Substitutions in an antibody Fv against a Legionella DUF3775 protein

The target is a DUF3775 domain-containing protein from Legionella, possibly a single domain of it: MFDLSELTINPTIVCNLIQRAKEFHAKEAVSIPEISPNTEYEYDWAQVLADHYDDLTYLEINNAIVSLRYDQQVDLLALMYLGREDFVDLENAREAAINNLPSNLTDYLLGHPFLSDYLEKGLAMFGQSCEEGFSQFE

The starting Fv, with heavy (H:) and light (L:) chains numbered sequentially and prefixed to distinguish them from the target, is: VH: EVQLLESGGGLVQPGGSLRLSCAASGFTFSKNSMSWVRQAPGKGLEWVSAISGIDGSTYYADSVKGRFTISRDNSKNTLYLQMNSLRAEDTAVYYCARAFISVFLGLALWGRGTLVTVSS VL: QSVLTQPPSVSAAPGQKVTISCSGSSSKPIVPDFSWYQQLPGTAPKLLIYDDKVRPSGIPDRFSGSKSGTSATLGITGLQTGDEADYYCGTDDFKHNRDVFGGGTKLTVL

All structures and outcomes here are computed predictions, untested by experiment.

The first trial pairs H:R98W with L:V31L. H:Arg98 in CDR-H3 rests on target Ala46, and L:Val31 in CDR-L1 on Tyr81, Asp86 and Phe87. True or false: the variant is predicted to bind less tightly than the starting design. True. The pose shifts and the tryptophan reaches Trp45 and Leu49, but other CDR-H3 residues let go of them. The leucine makes no lasting contact, suggesting that valine fits that patch better.

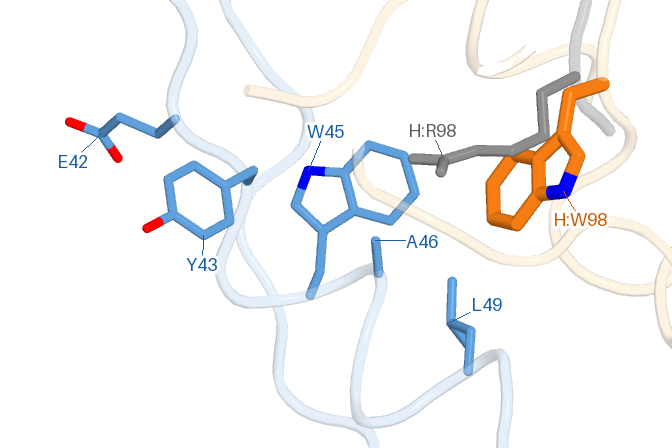
H:R98W near target Trp45, Ala46 and Leu49, with the old side chain gray, the new one orange and the target's residues blue. These views use one predicted model apiece and draw its polar contacts as dashes; a bond that most other predictions lack is treated as absent in the text.

L:Val54 in CDR-L2 touches Pro113 and Phe114, while L:Phe94 in CDR-L3 touches Pro102 and Tyr108. Are L:V54A and L:F94L together harmful or helpful to the modelled complex? Helpful, and both carry forward. In a shifted pose, the alanine keeps Phe114 and the leucine keeps Tyr108. Smaller side chains may let the Fv settle better, though the contacts alone do not explain the gain.

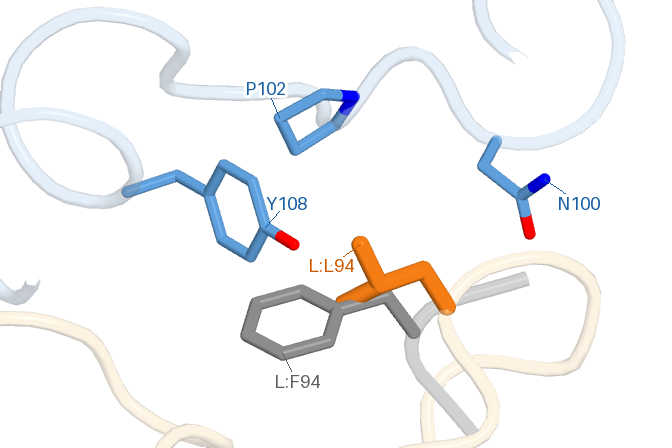
L:F94L near target Asn100, Pro102 and Tyr108.

H:Arg98 now has no stable target contact. L:Asp51 in CDR-L2 forms a salt bridge with Arg84, hydrogen-bonds to Tyr118 and lies against His112 and Pro113. Does combining H:R98Q with L:D51W weaken or strengthen the predicted grip? It weakens it greatly, and no reliable pose emerges. A bulky, uncharged ring probably cannot replace the aspartate in this polar site, although the glutamine may share the blame.

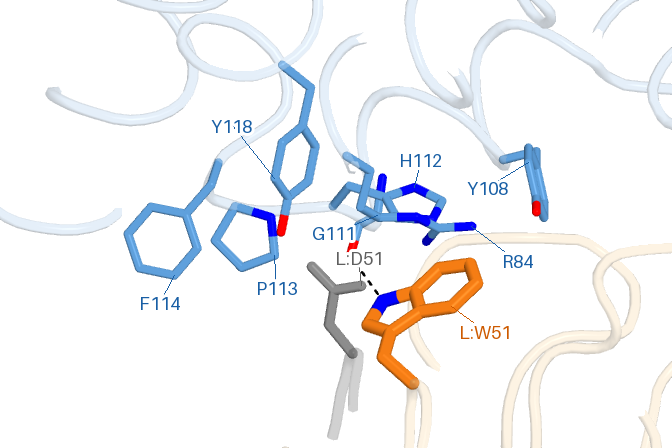
L:D51W near target Arg84, His112, Pro113 and Tyr118.

H:Ser102 in CDR-H3 sits against Asp107, and L:Ile30 in CDR-L1 grazes Asn100. Should H:S102R with L:I30H be considered a predicted gain of binding? No, it is a loss. The arginine only brushes Asp107, without a salt bridge, and the histidine still just grazes Asn100. The pose moves and H:Leu105 loses His112, perhaps because a long side chain fits poorly in the serine's place.

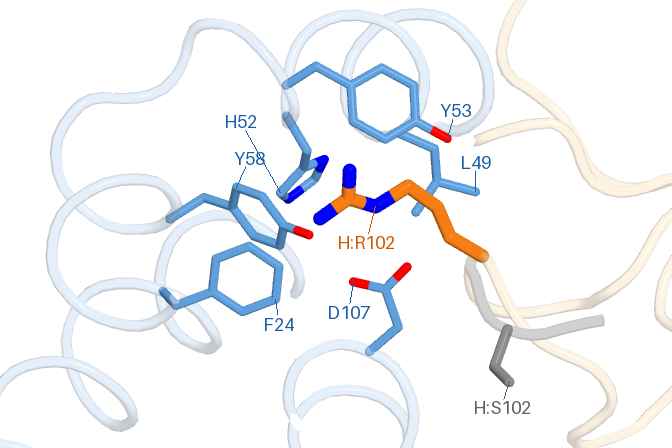
H:S102R near target Tyr53, Tyr58 and Asp107, with the old binder laid onto the new pose.

H:Ile54 in CDR-H2 leans on Tyr53 and Asp107, whereas L:Asp99 in CDR-L3 has no steady partner. With H:I54R and L:D99N, is predicted binding tightened or loosened? Tightened, by the look of it, and both are kept. As the pose adjusts, the arginine hydrogen-bonds to Tyr53, pairs with target Asp55 and lies against Tyr58. The asparagine stays off the target. Both substitutions make the Fv less negative, which plausibly suits an acidic target, but neither is tested alone.

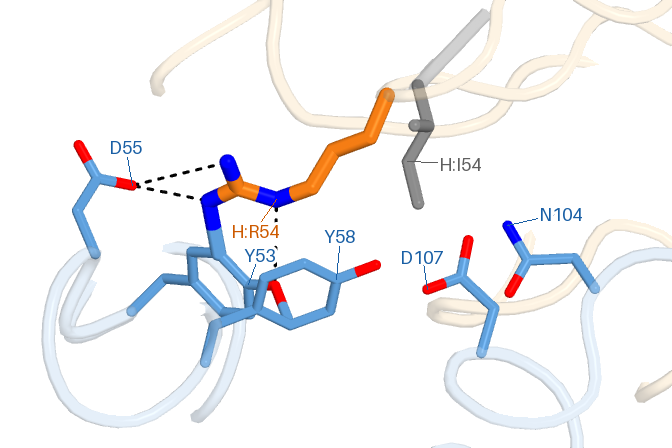
H:I54R near target Tyr53, Asp55, Tyr58 and Asp107.

H:Leu105 in CDR-H3 covers Tyr108, Gly111 and His112, and L:Lys95 in CDR-L3 skims Asn99 and Asn100. If we swap in H:L105M and L:K95H, is the binder expected to hold on any differently? Yes, it loses some hold. Methionine keeps the same partners and histidine hydrogen-bonds to the Asn99 backbone, but H:Asp55 loses its hydrogen bond to Asn104. That exchange does not clearly explain the decline.

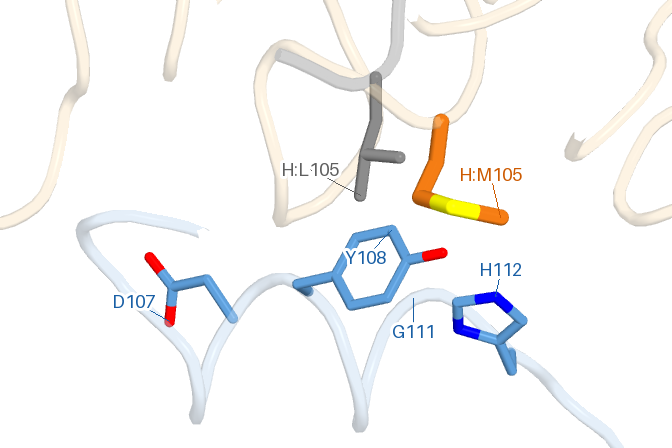
H:L105M near target Tyr108, Gly111 and His112.

H:Ile101 in CDR-H3 nestles against Phe24, Asp107, Leu110 and Gly111, while L:Ser57 in CDR-L2 lightly touches Glu42, Tyr43 and Asp44. True or false: H:I101L with L:S57P is predicted to bind less tightly than the best design so far. False; binding is roughly equal, and neither is adopted. Leucine trades Gly111 for Leu49 and Tyr53, and proline meets Ile32 and Trp45. The largely hydrophobic site around H:101 seems to accept either aliphatic shape.

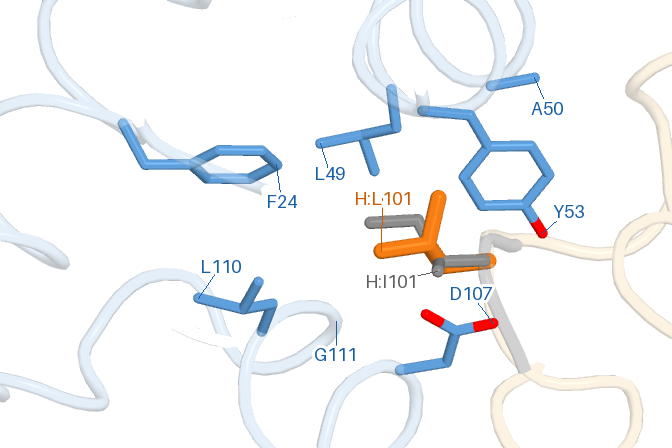
H:I101L near target Phe24, Leu49, Tyr53, Asp107 and Leu110.

L:Pro29 in CDR-L1 makes a backbone hydrogen bond to Asn100, and L:Lys95 still skims Asn99 and Asn100. Are L:P29N and L:K95Q harmful or helpful to the predicted complex? Helpful, and both join the best design so far. The asparagine keeps the backbone bond and adds contact with Glu95 and Asn99, while the glutamine stays peripheral. In the shifted pose, L:Lys28 pairs with Glu95, L:Asp52 pairs with Arg84, and L:Lys53 reaches Phe114. Removing the rigid proline may free the loop to fit better.

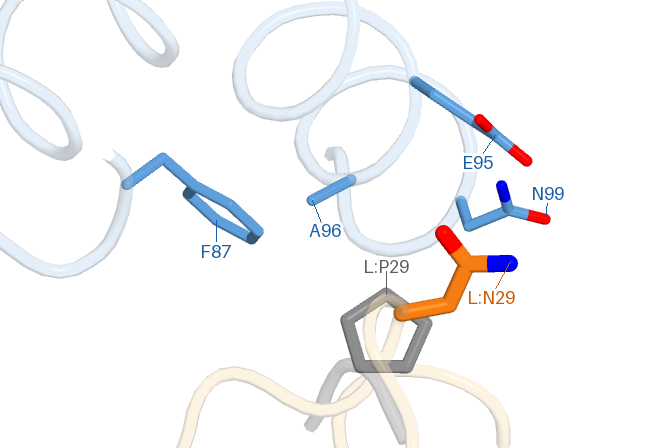
L:P29N near target Phe87, Glu95, Ala96 and Asn99.

H:Ser102 remains against Asp107, and L:Gln95 just reaches Asn99 and Asn100. Does H:S102W with L:Q95D weaken or strengthen the computed grip? It weakens it. Tryptophan spreads over Pro102, Asp107 and Tyr108, but the pose shifts, L:Leu94 loses Tyr108, and the bridge from L:Lys28 to Glu95 breaks. The aspartate has no lasting contact. As with arginine, bulk at H:102 may displace useful neighbors, and extra negative charge may also hurt.

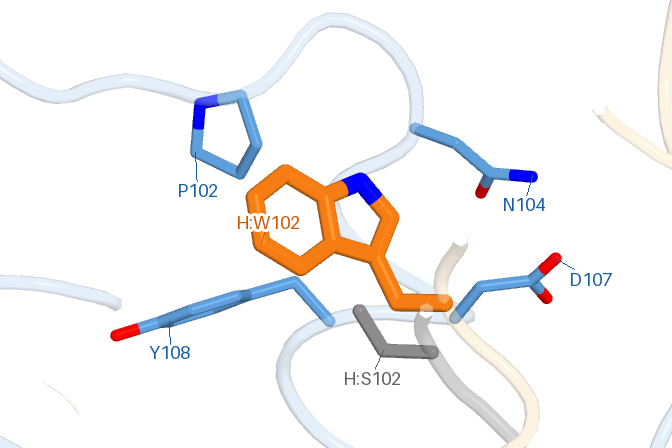
H:S102W near target Pro102, Asp107 and Tyr108.

H:Ile101 occupies its site by Phe24 and Leu110. L:Asp33 in CDR-L1 forms a salt bridge with Arg84 and hydrogen-bonds to Tyr108 and His112. Should H:I101F with L:D33P count as a predicted gain of binding? No, it is a large loss. Proline, which cannot make those polar bonds, scarcely touches the three residues. In the altered pose, phenylalanine leaves Phe24 and Leu110 for Leu49, Ala50 and Tyr53. Losing the aspartate's network is the likelier cause, but both could contribute.

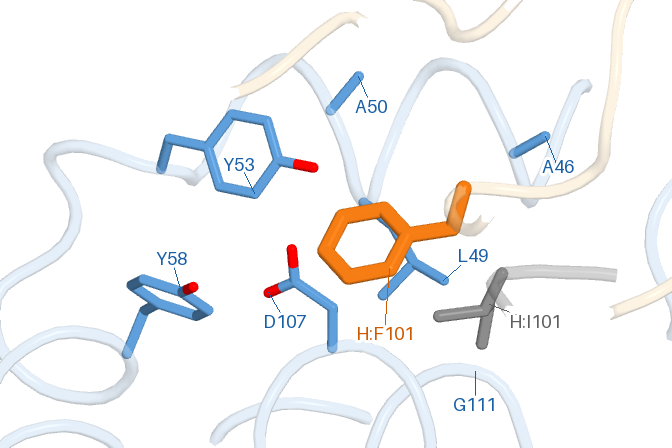
H:I101F near target Leu49, Ala50, Tyr53 and Asp107.

L:Lys28 in CDR-L1 pairs with Glu95, and L:Asp51 bonds to Arg84 and Tyr118. With L:K28F and L:D51E, is modelled binding tightened or loosened? Greatly loosened, it appears. Phenylalanine finds no steady partner. Glutamate keeps the Arg84 bridge but loses Tyr118, and as the pose moves, L:Asp52 loses Arg84 and L:Asn29 its bond to Asn100. Length may therefore matter as well as charge at L:51, though the missing lysine bridge confounds the comparison.

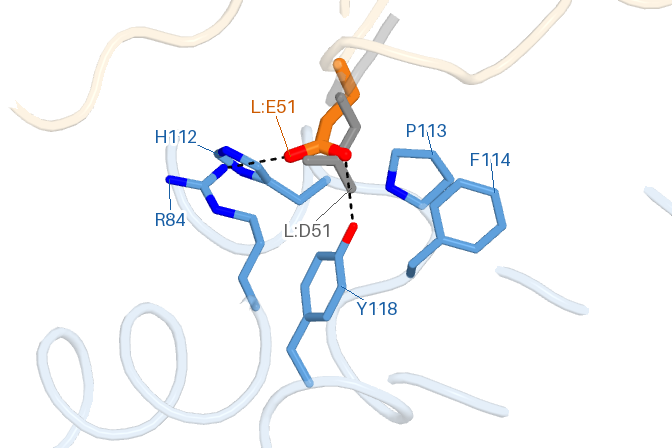
L:D51E near target Arg84, His112, Pro113 and Tyr118.

H:Tyr59 in CDR-H2 only brushes Ser103, and H:Arg98 has no regular target contact. If we swap in H:Y59K and H:R98T, is the binder predicted to hold on any differently? Yes, it loses much of its hold. Neither new residue engages the target. The pose shifts, H:Ile101 loses Leu110, and H:Arg54 gains a bridge to Asp107. These contacts hardly explain so large a drop. Arginine at the base of CDR-H3 often supports the loop's shape, and may do so here.

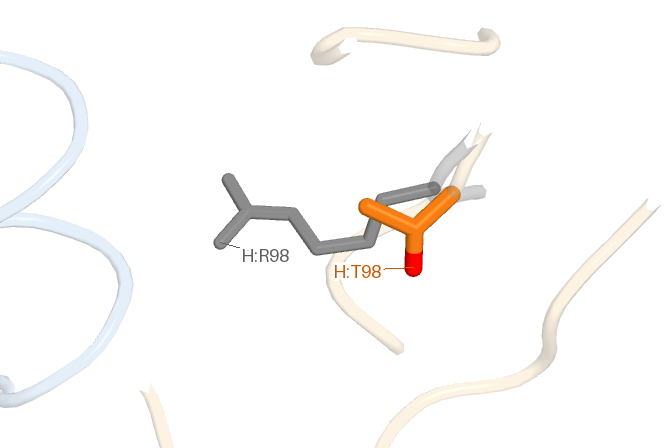
H:R98T, with the old binder laid onto the new pose and no target residue close enough to draw.

H:Ser52 in CDR-H2 grazes Asp107, while L:Asp51 holds Arg84 and Tyr118. True or false: H:S52G with L:D51K is predicted to bind less tightly than the best design so far. True, by a wide margin. Glycine has no stable contact, lysine keeps only His112, and the shift costs CDR-H3 contacts with Asp107, Tyr108 and Leu110. A positive charge beside Arg84 probably replaces attraction with repulsion.

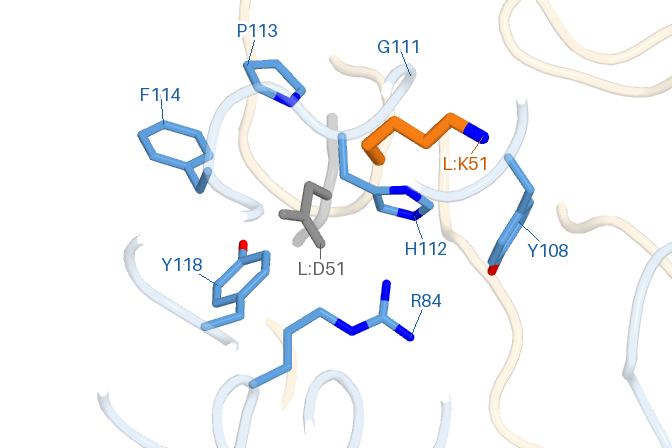
L:D51K near target Arg84, His112 and Tyr118.

H:Gly26 in CDR-H1 lightly touches Gln47, and L:Asp52 in CDR-L2 forms a salt bridge with Arg84. Are H:G26N and L:D52W harmful or helpful to the computed complex? Harmful. The asparagine has no steady contact. Tryptophan lies against Arg84 and hydrogen-bonds to Tyr118, but the salt bridge is gone, as is the bond from L:Asn29 to Asn100. The ring seems an incomplete replacement for the charge.

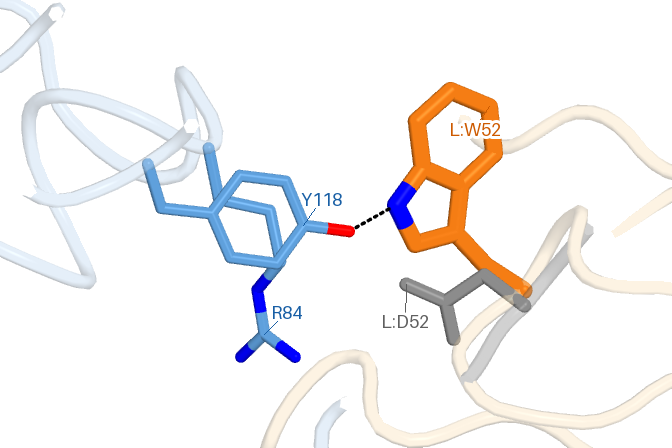
L:D52W near target Arg84 and Tyr118.

H:Leu105 spans Tyr108, Gly111 and His112, and L:Asp92 in CDR-L3 just reaches Tyr108. Does H:L105I with L:D92F weaken or strengthen the predicted grip? It weakens it. Isoleucine loses Tyr108 and the new phenylalanine finds no partner. H:Phe104 picks up Asp107 and Tyr108, while H:Ile101 loses Asp107 and L:Lys53 loses Phe114. Leucine's shape may suit this spot best, though its methionine and isoleucine replacements each come with a second substitution.

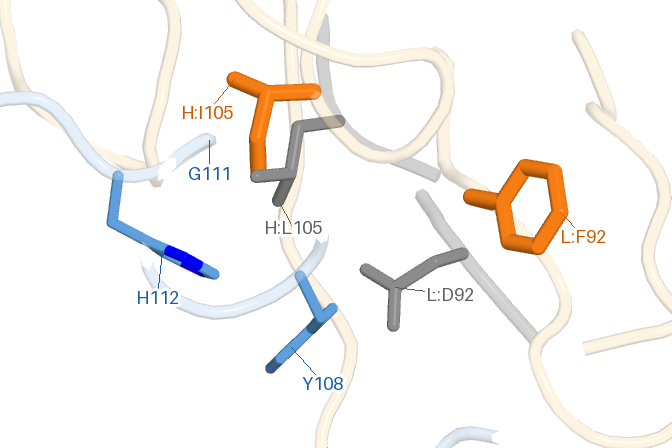
H:L105I and L:D92F near target Tyr108, Gly111 and His112.

The best design overall carries H:I54R, L:P29N, L:V54A, L:F94L, L:K95Q and L:D99N, and is predicted to bind far better than the start, with a confidently modelled interface: VH: EVQLLESGGGLVQPGGSLRLSCAASGFTFSKNSMSWVRQAPGKGLEWVSAISGRDGSTYYADSVKGRFTISRDNSKNTLYLQMNSLRAEDTAVYYCARAFISVFLGLALWGRGTLVTVSS VL: QSVLTQPPSVSAAPGQKVTISCSGSSSKNIVPDFSWYQQLPGTAPKLLIYDDKARPSGIPDRFSGSKSGTSATLGITGLQTGDEADYYCGTDDLQHNRNVFGGGTKLTVL

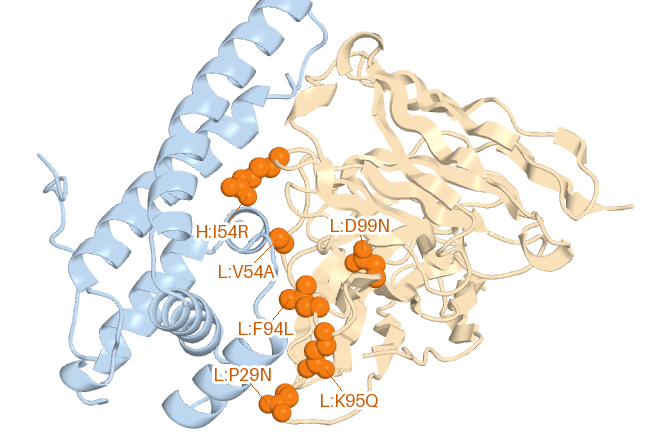
The whole final complex, with the target pale blue, the binder pale orange and the side chains that differ from the start as orange spheres.

Because every trial pairs two substitutions, preferences at single positions are inferences. The predictions favor aspartates at L:33, L:51 and L:52 around target Arg84, with the first two also bonding to Tyr108, His112 and Tyr118. They favor aliphatic side chains beside that cluster: isoleucine or leucine at H:101 for Phe24 and Leu110, leucine at H:105 and L:94 for Tyr108, valine at L:31 for Tyr81 and Phe87, and alanine at L:54 for Phe114. At the edges, they favor lysine at L:28 and asparagine at L:29 toward Glu95 and Asn100, and arginine at H:54, which ends up bonded to Tyr58. They disfavor enlarging H:Ser102, replacing H:Arg98 even when it appears idle, and giving up the short acidic side chains that face Arg84.